# Nanobody binding to a Brevundimonas nucleotidyltransferase family protein

The nanobody covers a largely hydrophobic surface of this Brevundimonas nucleotidyltransferase family protein, where aromatic side chains project from a helix and acidic residues lie nearby. All structures and binding effects described here are predicted by computation, and none is measured.

Target: MAATLTRPLLRDQALTRLRDLESRLRQMGIVSLFLFGSTARDEAGPDSDVDLFGDLDPERHFGFAYFGLSGEIGDLIGQKVDFMSRESLHPMLKDRIIASGVRVF

Starting nanobody: QVQLQESGGGLVQAGGSLRLSCAASGNIFRITAMGWYRQAPGKEREFVAAINSRGRTNYADSVKGRFTISRDNAKNTVYLQMNSLKPEDTAVYYCASEYEGYWGQGTQVTVSS

A model of the two together, with the target as the first chain:
Amino acid sequence: MAATLTRPLLRDQALTRLRDLESRLRQMGIVSLFLFGSTARDEAGPDSDVDLFGDLDPERHFGFAYFGLSGEIGDLIGQKVDFMSRESLHPMLKDRIIASGVRVF
Amino acid sequence: QVQLQESGGGLVQAGGSLRLSCAASGNIFRITAMGWYRQAPGKEREFVAAINSRGRTNYADSVKGRFTISRDNAKNTVYLQMNSLKPEDTAVYYCASEYEGYWGQGTQVTVSS
Repeated sequence: MAATLTRPLLRDQALTRLRDLESRLRQMGIVSLFLFGSTARDEAGPDSDVDLFGDLDPERHFGFAYFGLSGEIGDLIGQKVDFMSRESLHPMLKDRIIASGVRVF
Repeated sequence: QVQLQESGGGLVQAGGSLRLSCAASGNIFRITAMGWYRQAPGKEREFVAAINSRGRTNYADSVKGRFTISRDNAKNTVYLQMNSLKPEDTAVYYCASEYEGYWGQGTQVTVSS
């Protein structure tokens, strides 16, 4: 797959694509998902990641596969994605990110 | 191909701390995440923690808040800082990469009560 510059998504476009994928994303072990960052504020630039956080199925052991989730979600929505579990959010920023998150599901 | 070398294990009292190191050498350009598994006697090997080249981390629930994984990309080395150790942390700790078959020889950690 060749790397290309893509137009940034508007907030509602990102939400629509992600919500259409709810069943697939739950099958991957994602049990809640939130959009945050520049995409959530409609301030995304051409190089912006779609920033996501969520909760993972506590009975599912991801191990190293955790690091592949960003790429998998990104392939599904056609944009570069940065996914983090809620528990991996930086402590200094966690409260602000959670407060500003827009629920996908 | 790829060699993973652990160090830092030993005997420590409960409540104590140890720092494990794992240095990677050889053809390491395919390795984007490194981390630790552990195996206690009579138990299956379990995931402990891992860190990728961007600094993102993942921890097993049993070690969250007590263990911290970090990475020195210039040295191709990851560290596991283990604090507030409990006897249940006693195990052989193996350095691992995201690819099956890349494991170190293991380092024994023994936590006495």

Residues are numbered sequentially along each chain, without an antibody numbering scheme. Every mutation is in the binder, and each trial is compared with the baseline, the best design up to that point.

## 1. Thr57 to Trp

Thr57, in CDR2, only grazes target Tyr66, Phe67 and Ser88. The Trp variant is predicted to be a better binder than the baseline. Its indole rests against target Glu87 and Ser88, probably covering surface that threonine is too short to reach. Trp57 joins the baseline.

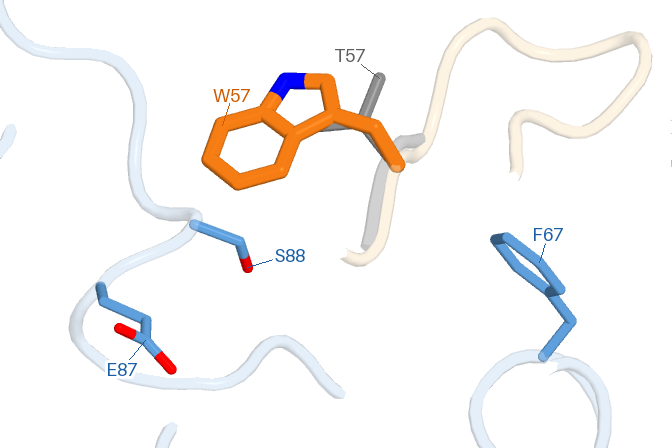
Thr57 to Trp near target Phe67, Glu87 and Ser88, with the old side chain gray, the new one orange and target residues blue. Only one of the repeated predictions is pictured each time, with dashes for its possible hydrogen bonds; the text follows the consensus of the predictions, so the two can differ.

## 2. Ile51 to Asn

Ile51, in CDR2, has marginal contact with target Phe67. The modelled interaction keeps about the strength of the baseline. Asparagine is just as peripheral, which may explain why polarity matters little here. Ile51 stays.

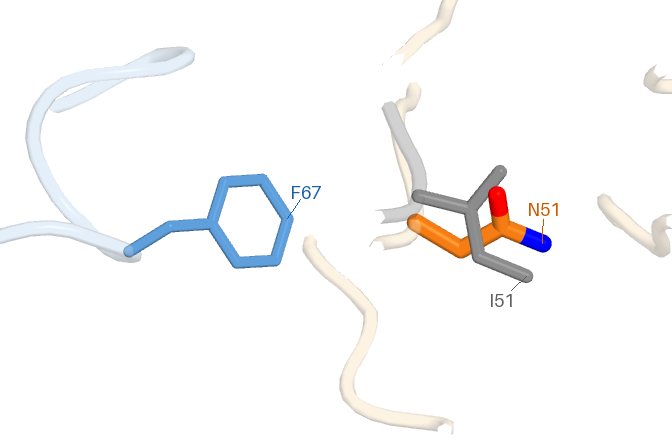
Ile51 to Asn beside target Phe67.

## 3. Met34 to Tyr

Met34, in CDR1, brushes target Phe64. With tyrosine here, the complex is expected to be about as stable as before. The ring adds no substantial contact, and binder Phe47 loses its contact with target Phe64 at no evident cost. Met34 stays.

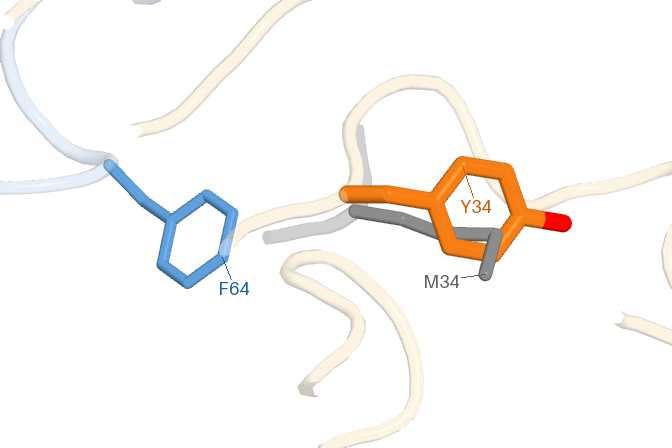
Met34 to Tyr beside target Phe64.

## 4. Asn52 to Ser and Ser97 to Gly

Asn52, in CDR2, lies against target Phe67, while Ser97, in CDR3, skims target Phe64. Following these mutations, predicted binding is reduced. Both new residues keep the same partners, so the contacts do not explain the loss. A smaller side chain at 52 or a looser backbone at 97 could be responsible. Neither is kept.

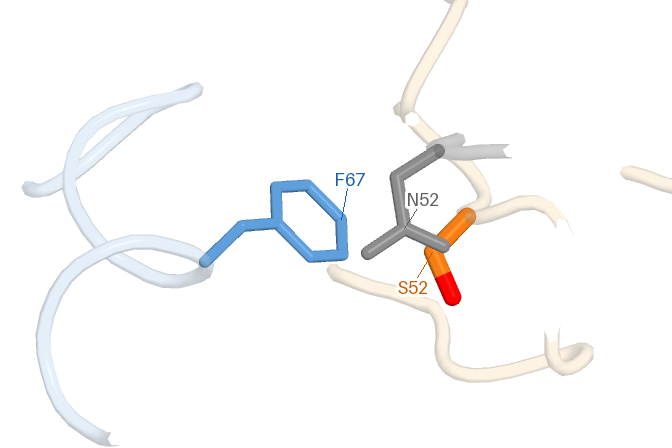
Asn52 to Ser beside target Phe67.

## 5. Arg56 to Ile

Arg56, in CDR2, lies against target Phe67 and Met84 and forms a salt bridge with target Asp82. The computation suggests poorer binding with isoleucine. Ile56 contacts target Tyr66 and Met84 but gives up Phe67 and the salt bridge. A purely hydrophobic side chain apparently cannot make up for those losses, and Arg56 stays.

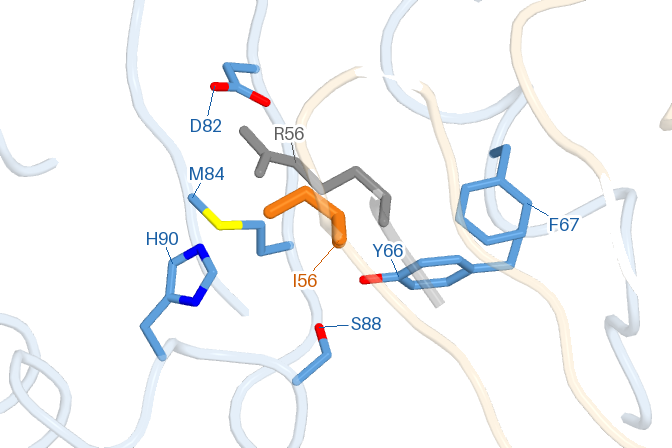
Arg56 to Ile among target Tyr66, Phe67, Asp82, Met84 and Ser88.

## 6. Asn52 to Arg and Glu98 to Arg

Asn52 contacts target Phe67, and Glu98, in CDR3, contacts target Phe64. This variant is predicted to be a far worse binder than the baseline. It cannot be placed reliably on the target, so its contacts are unknown. Two long, positive side chains may crowd the aromatic patch, though their effects cannot be separated. Both are discarded.

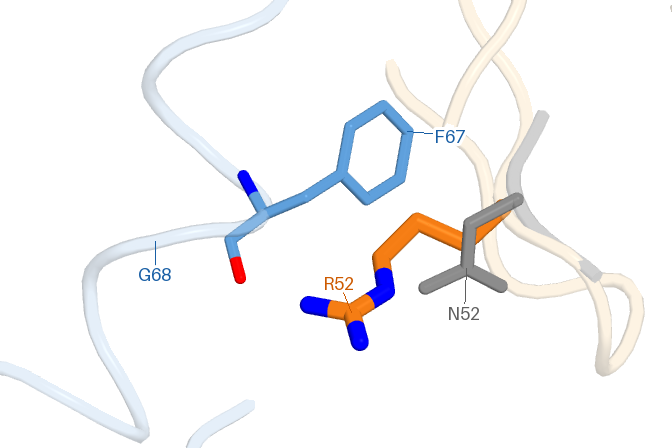
Asn52 to Arg near target Phe67 and Gly68, with the variant overlaid on the baseline pose.

## 7. Arg56 to Leu and Glu98 to Tyr

Arg56 contacts target Phe67, Met84 and Asp82, while Glu98 meets target Phe64. The modelled interaction loses much of its strength against the baseline, and no dependable binding arrangement emerges. Leucine, like isoleucine, cannot form the salt bridge, and tyrosine may add an obstruction at 98. Neither is kept.

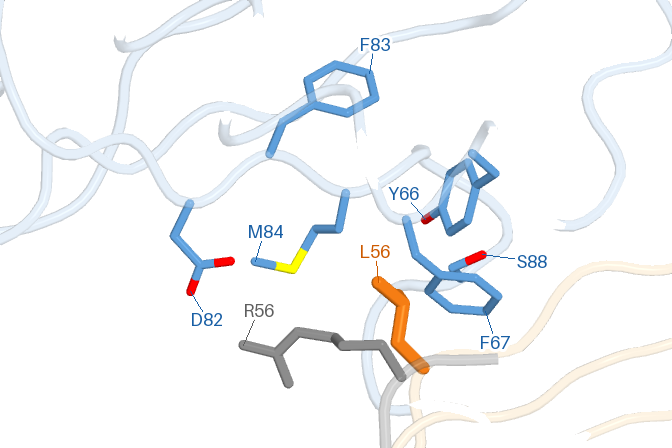
Arg56 to Leu among target Tyr66, Phe67, Asp82 and Met84.

## 8. Ile51 to Val

Ile51 sits at the fringe of target Phe67. With valine, the complex is expected to be about as stable as before. Valine touches the ring just as lightly, which, together with the asparagine result, suggests that this side chain contributes little to the interface. The baseline is unchanged.

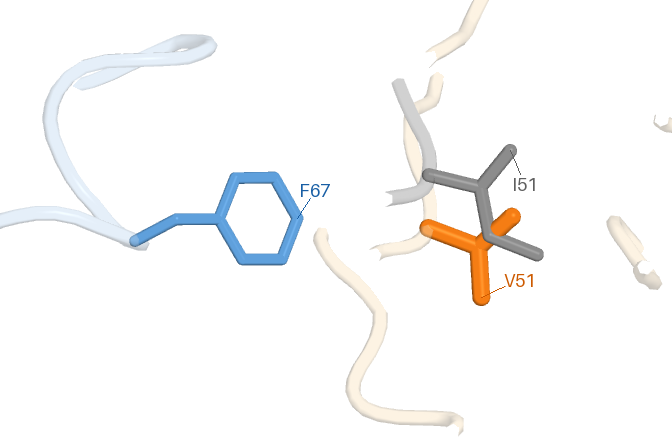
Ile51 to Val beside target Phe67.

## 9. Met34 to Ile and Glu98 to Leu

Met34 grazes target Phe64, and Glu98 lies against the same ring. Following these mutations, predicted binding is greatly reduced, and the binder's position becomes uncertain. Position 34 tolerates tyrosine, whereas all three variants that replace Glu98 fare very badly. Suspicion therefore falls on 98, although it is never mutated alone. Both mutations are dropped.

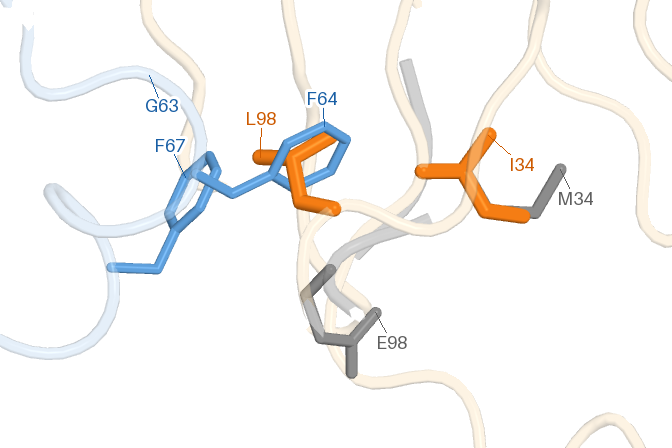
Glu98 to Leu and Met34 to Ile near target Gly63, Phe64 and Phe67, overlaid on the baseline pose.

## 10. Arg56 to Asp and Asn58 to Ile

Arg56 pairs with target Asp82 and contacts Phe67 and Met84. Asn58, also in CDR2, hydrogen-bonds to the backbone of target Gly63 and lies against Tyr66. The computation suggests better binding for the double mutant.

Asp56 hydrogen-bonds to target Tyr66 and Ser88 while touching Tyr66, Phe67 and Met84. Ile58 nestles against target Tyr66 and Phe67, and the backbone of binder Trp57 gains a hydrogen bond to target Ser88. These gains plausibly outweigh the lost salt bridge and Gly63 bond, but neither mutation can be credited alone. Both join the baseline.

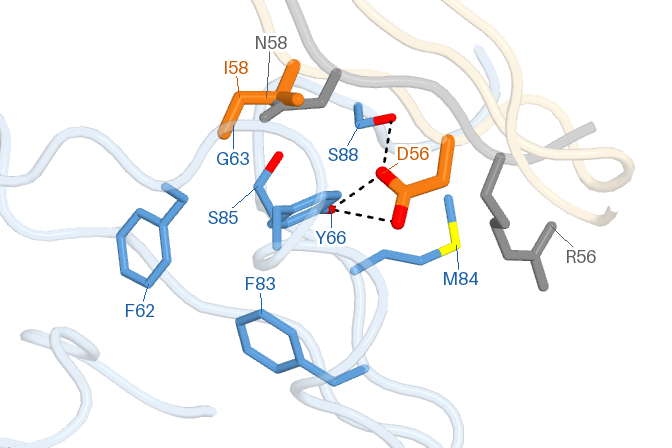
Arg56 to Asp and Asn58 to Ile near target Gly63, Tyr66, Met84 and Ser88.

## 11. Ala50 to Leu

Ala50, in CDR2, sits against target Phe64 and Phe67. The Leu variant is predicted to be a worse binder than the baseline. Leucine also reaches target Gly63, but binder Phe47 loses target Phe64 while picking up His61, and binder Asp56 loses its hydrogen bond and packing with target Tyr66. The extra bulk seems to displace neighbouring contacts. Ala50 stays.

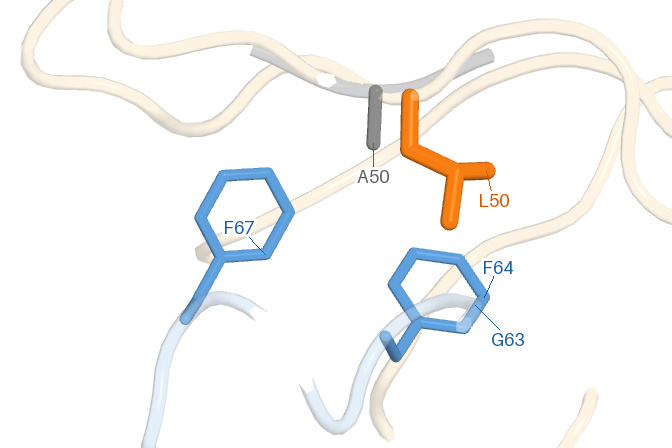
Ala50 to Leu beside target Gly63, Phe64 and Phe67.

## 12. Trp57 to Glu

Trp57 covers target Glu87 and Ser88, and its backbone bonds to Ser88. The modelled interaction is far weaker than the baseline's, with no trustworthy placement of the binder. Glutamate removes the broad ring and would put a negative charge near target Glu87, both plausible penalties. Trp57 stays.

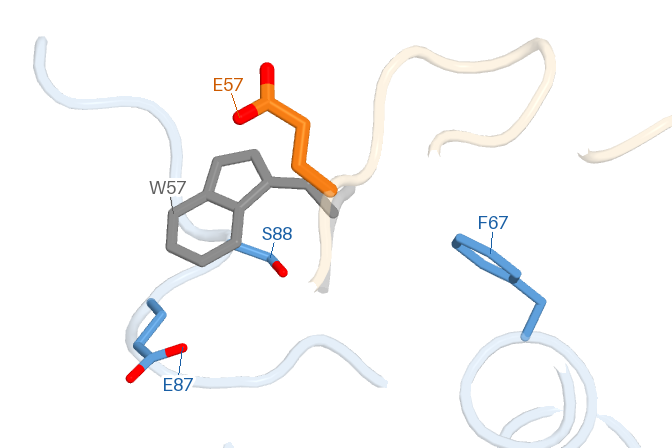
Trp57 to Glu near target Phe67, Glu87 and Ser88.

## 13. Ala33 to Leu

Ala33, in CDR1, contacts target Phe64 and Phe67. With leucine, the complex is expected to be much less stable. No reliable structure results, but the two rings probably leave room for little more than a methyl group. Ala33 stays.

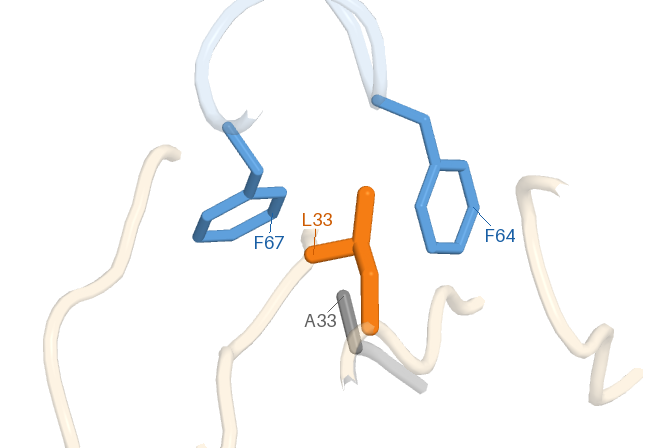
Ala33 to Leu beside target Phe64 and Phe67, overlaid on the baseline pose.

## 14. Gly55 to Ser and Ile58 to Ser

Gly55, in CDR2, skims target Ser88, while Ile58 lies against target Tyr66 and Phe67. Following these mutations, predicted binding is sharply reduced, and the pose is unresolved. Serine offers the rings little hydrophobic surface at 58, and replacing glycine may strain the CDR2 turn. Either could be responsible, and neither is kept.

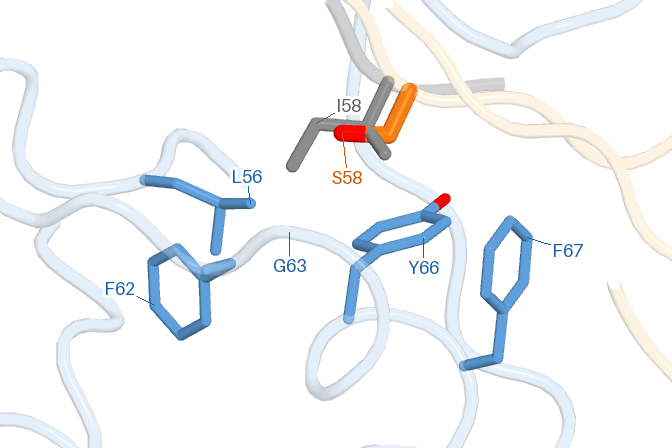
Ile58 to Ser near target Leu56, Phe62, Tyr66 and Phe67.

## 15. Gly35 to Phe and Ile58 to Ala

Gly35, in CDR1, lightly touches target Phe64, and Ile58 contacts target Tyr66 and Phe67. The computation suggests far poorer binding and yields no credible arrangement. A ring at 35 could collide with target Phe64, while alanine at 58 could leave a gap. The pair is discarded without showing which matters more.

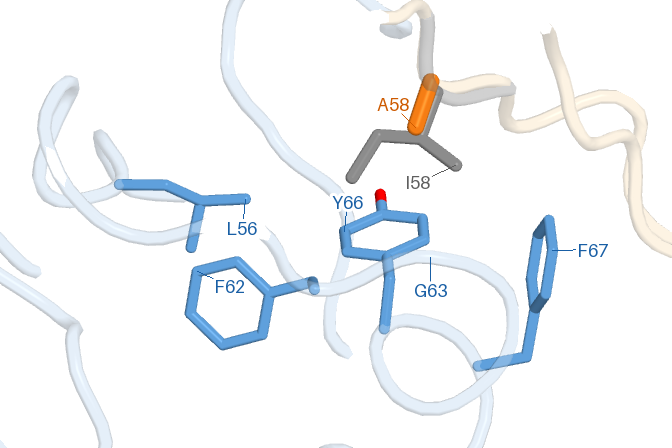
Ile58 to Ala near target Phe62, Tyr66 and Phe67, overlaid on the baseline pose.

## 16. Ile58 to Phe

Ile58 rests against target Tyr66 and Phe67. The Phe variant is predicted to be a worse binder than the baseline. It keeps both partners and reaches target Leu56 and Phe62 as well, so lost contacts do not explain the result. The rigid ring may fit less comfortably than isoleucine, which stays.

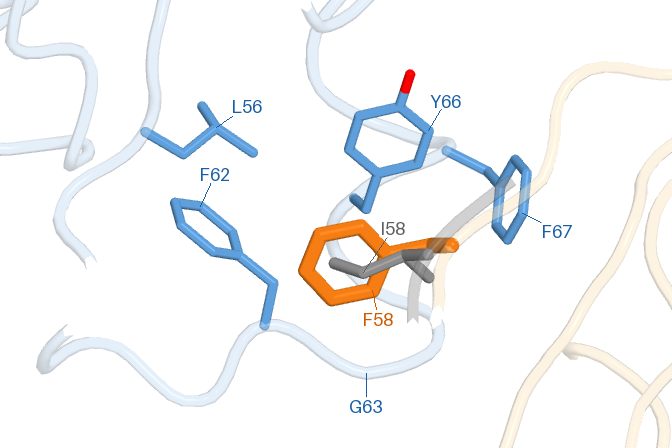
Ile58 to Phe among target Leu56, Phe62, Tyr66 and Phe67.

## 17. Gly35 to Arg

Gly35 makes only slight contact with target Phe64. The modelled interaction loses a great deal of strength, and the binder has no well-defined position. Glycine probably leaves space that the target's ring needs, which would also fit the result for the variant containing Phe35. Gly35 stays.

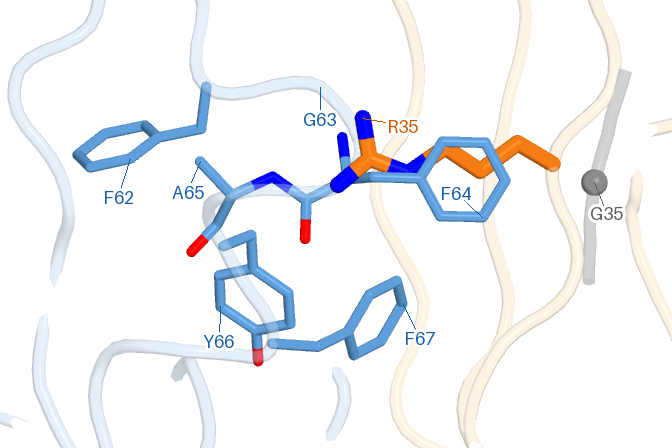
Gly35 to Arg near target Gly63, Phe64 and Phe67, overlaid on the baseline pose.

## 18. Arg54 to Ser

Arg54, in CDR2, forms a salt bridge with target Asp82. With serine, the complex is expected to be more stable. Ser54 makes no lasting contact with the target, and binder Trp57 loses its backbone bond to target Ser88, so the contacts do not account for the gain. An exposed salt bridge may simply repay too little for immobilizing and desolvating arginine. Ser54 joins the baseline.

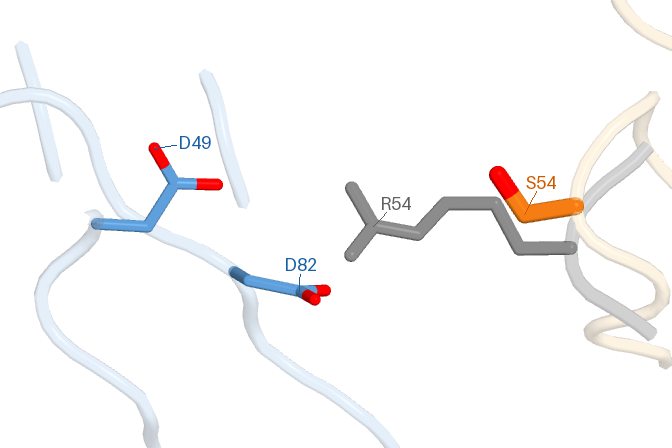
Arg54 to Ser near target Asp49 and Asp82.

## The best design and what the target wants

The best design carries Arg54 to Ser, Arg56 to Asp, Thr57 to Trp and Asn58 to Ile, all in CDR2. It is predicted to bind far better than the starting nanobody, and its modelled interface is moderately confident.

Final nanobody: QVQLQESGGGLVQAGGSLRLSCAASGNIFRITAMGWYRQAPGKEREFVAAINSSGDWIYADSVKGRFTISRDNAKNTVYLQMNSLKPEDTAVYYCASEYEGYWGQGTQVTVSS

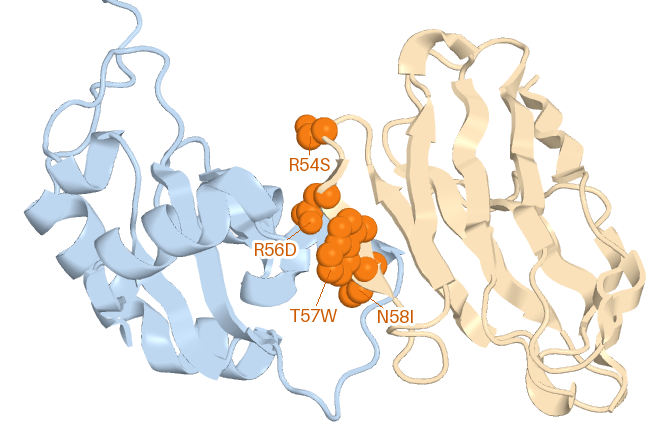
The final complex, with the target pale blue, the binder pale orange and side chains that differ from the start shown as orange spheres.

The predictions favor a close fit around target Phe64 and Phe67. Binder Ala33 and Ala50 contact both rings, Tyr37, Phe47, Ala96 and Glu98 meet Phe64, and Asn52 meets Phe67. Small residues are preferred at binder positions 33, 35 and 50. Glu98 and Asn52 are best retained, although the evidence comes only from paired mutations. Positions 34 and 51 tolerate the single substitutions tried, without benefit.

Along CDR2, the predictions favor a short hydrogen-bond acceptor, Asp56, facing target Tyr66 and Ser88, together with a branched hydrophobic residue, Ile58, against Tyr66 and Phe67. The broad ring of binder Trp57 covers target Glu87 and Ser88, and binder Lys64 forms a salt bridge with Glu87. Serine is preferred to arginine at 54, and the final design does without salt bridges to target Asp82. The changes to avoid are added bulk beside the two target phenylalanines, a purely hydrophobic replacement at 56, an acid at 57 and a phenyl ring at 58.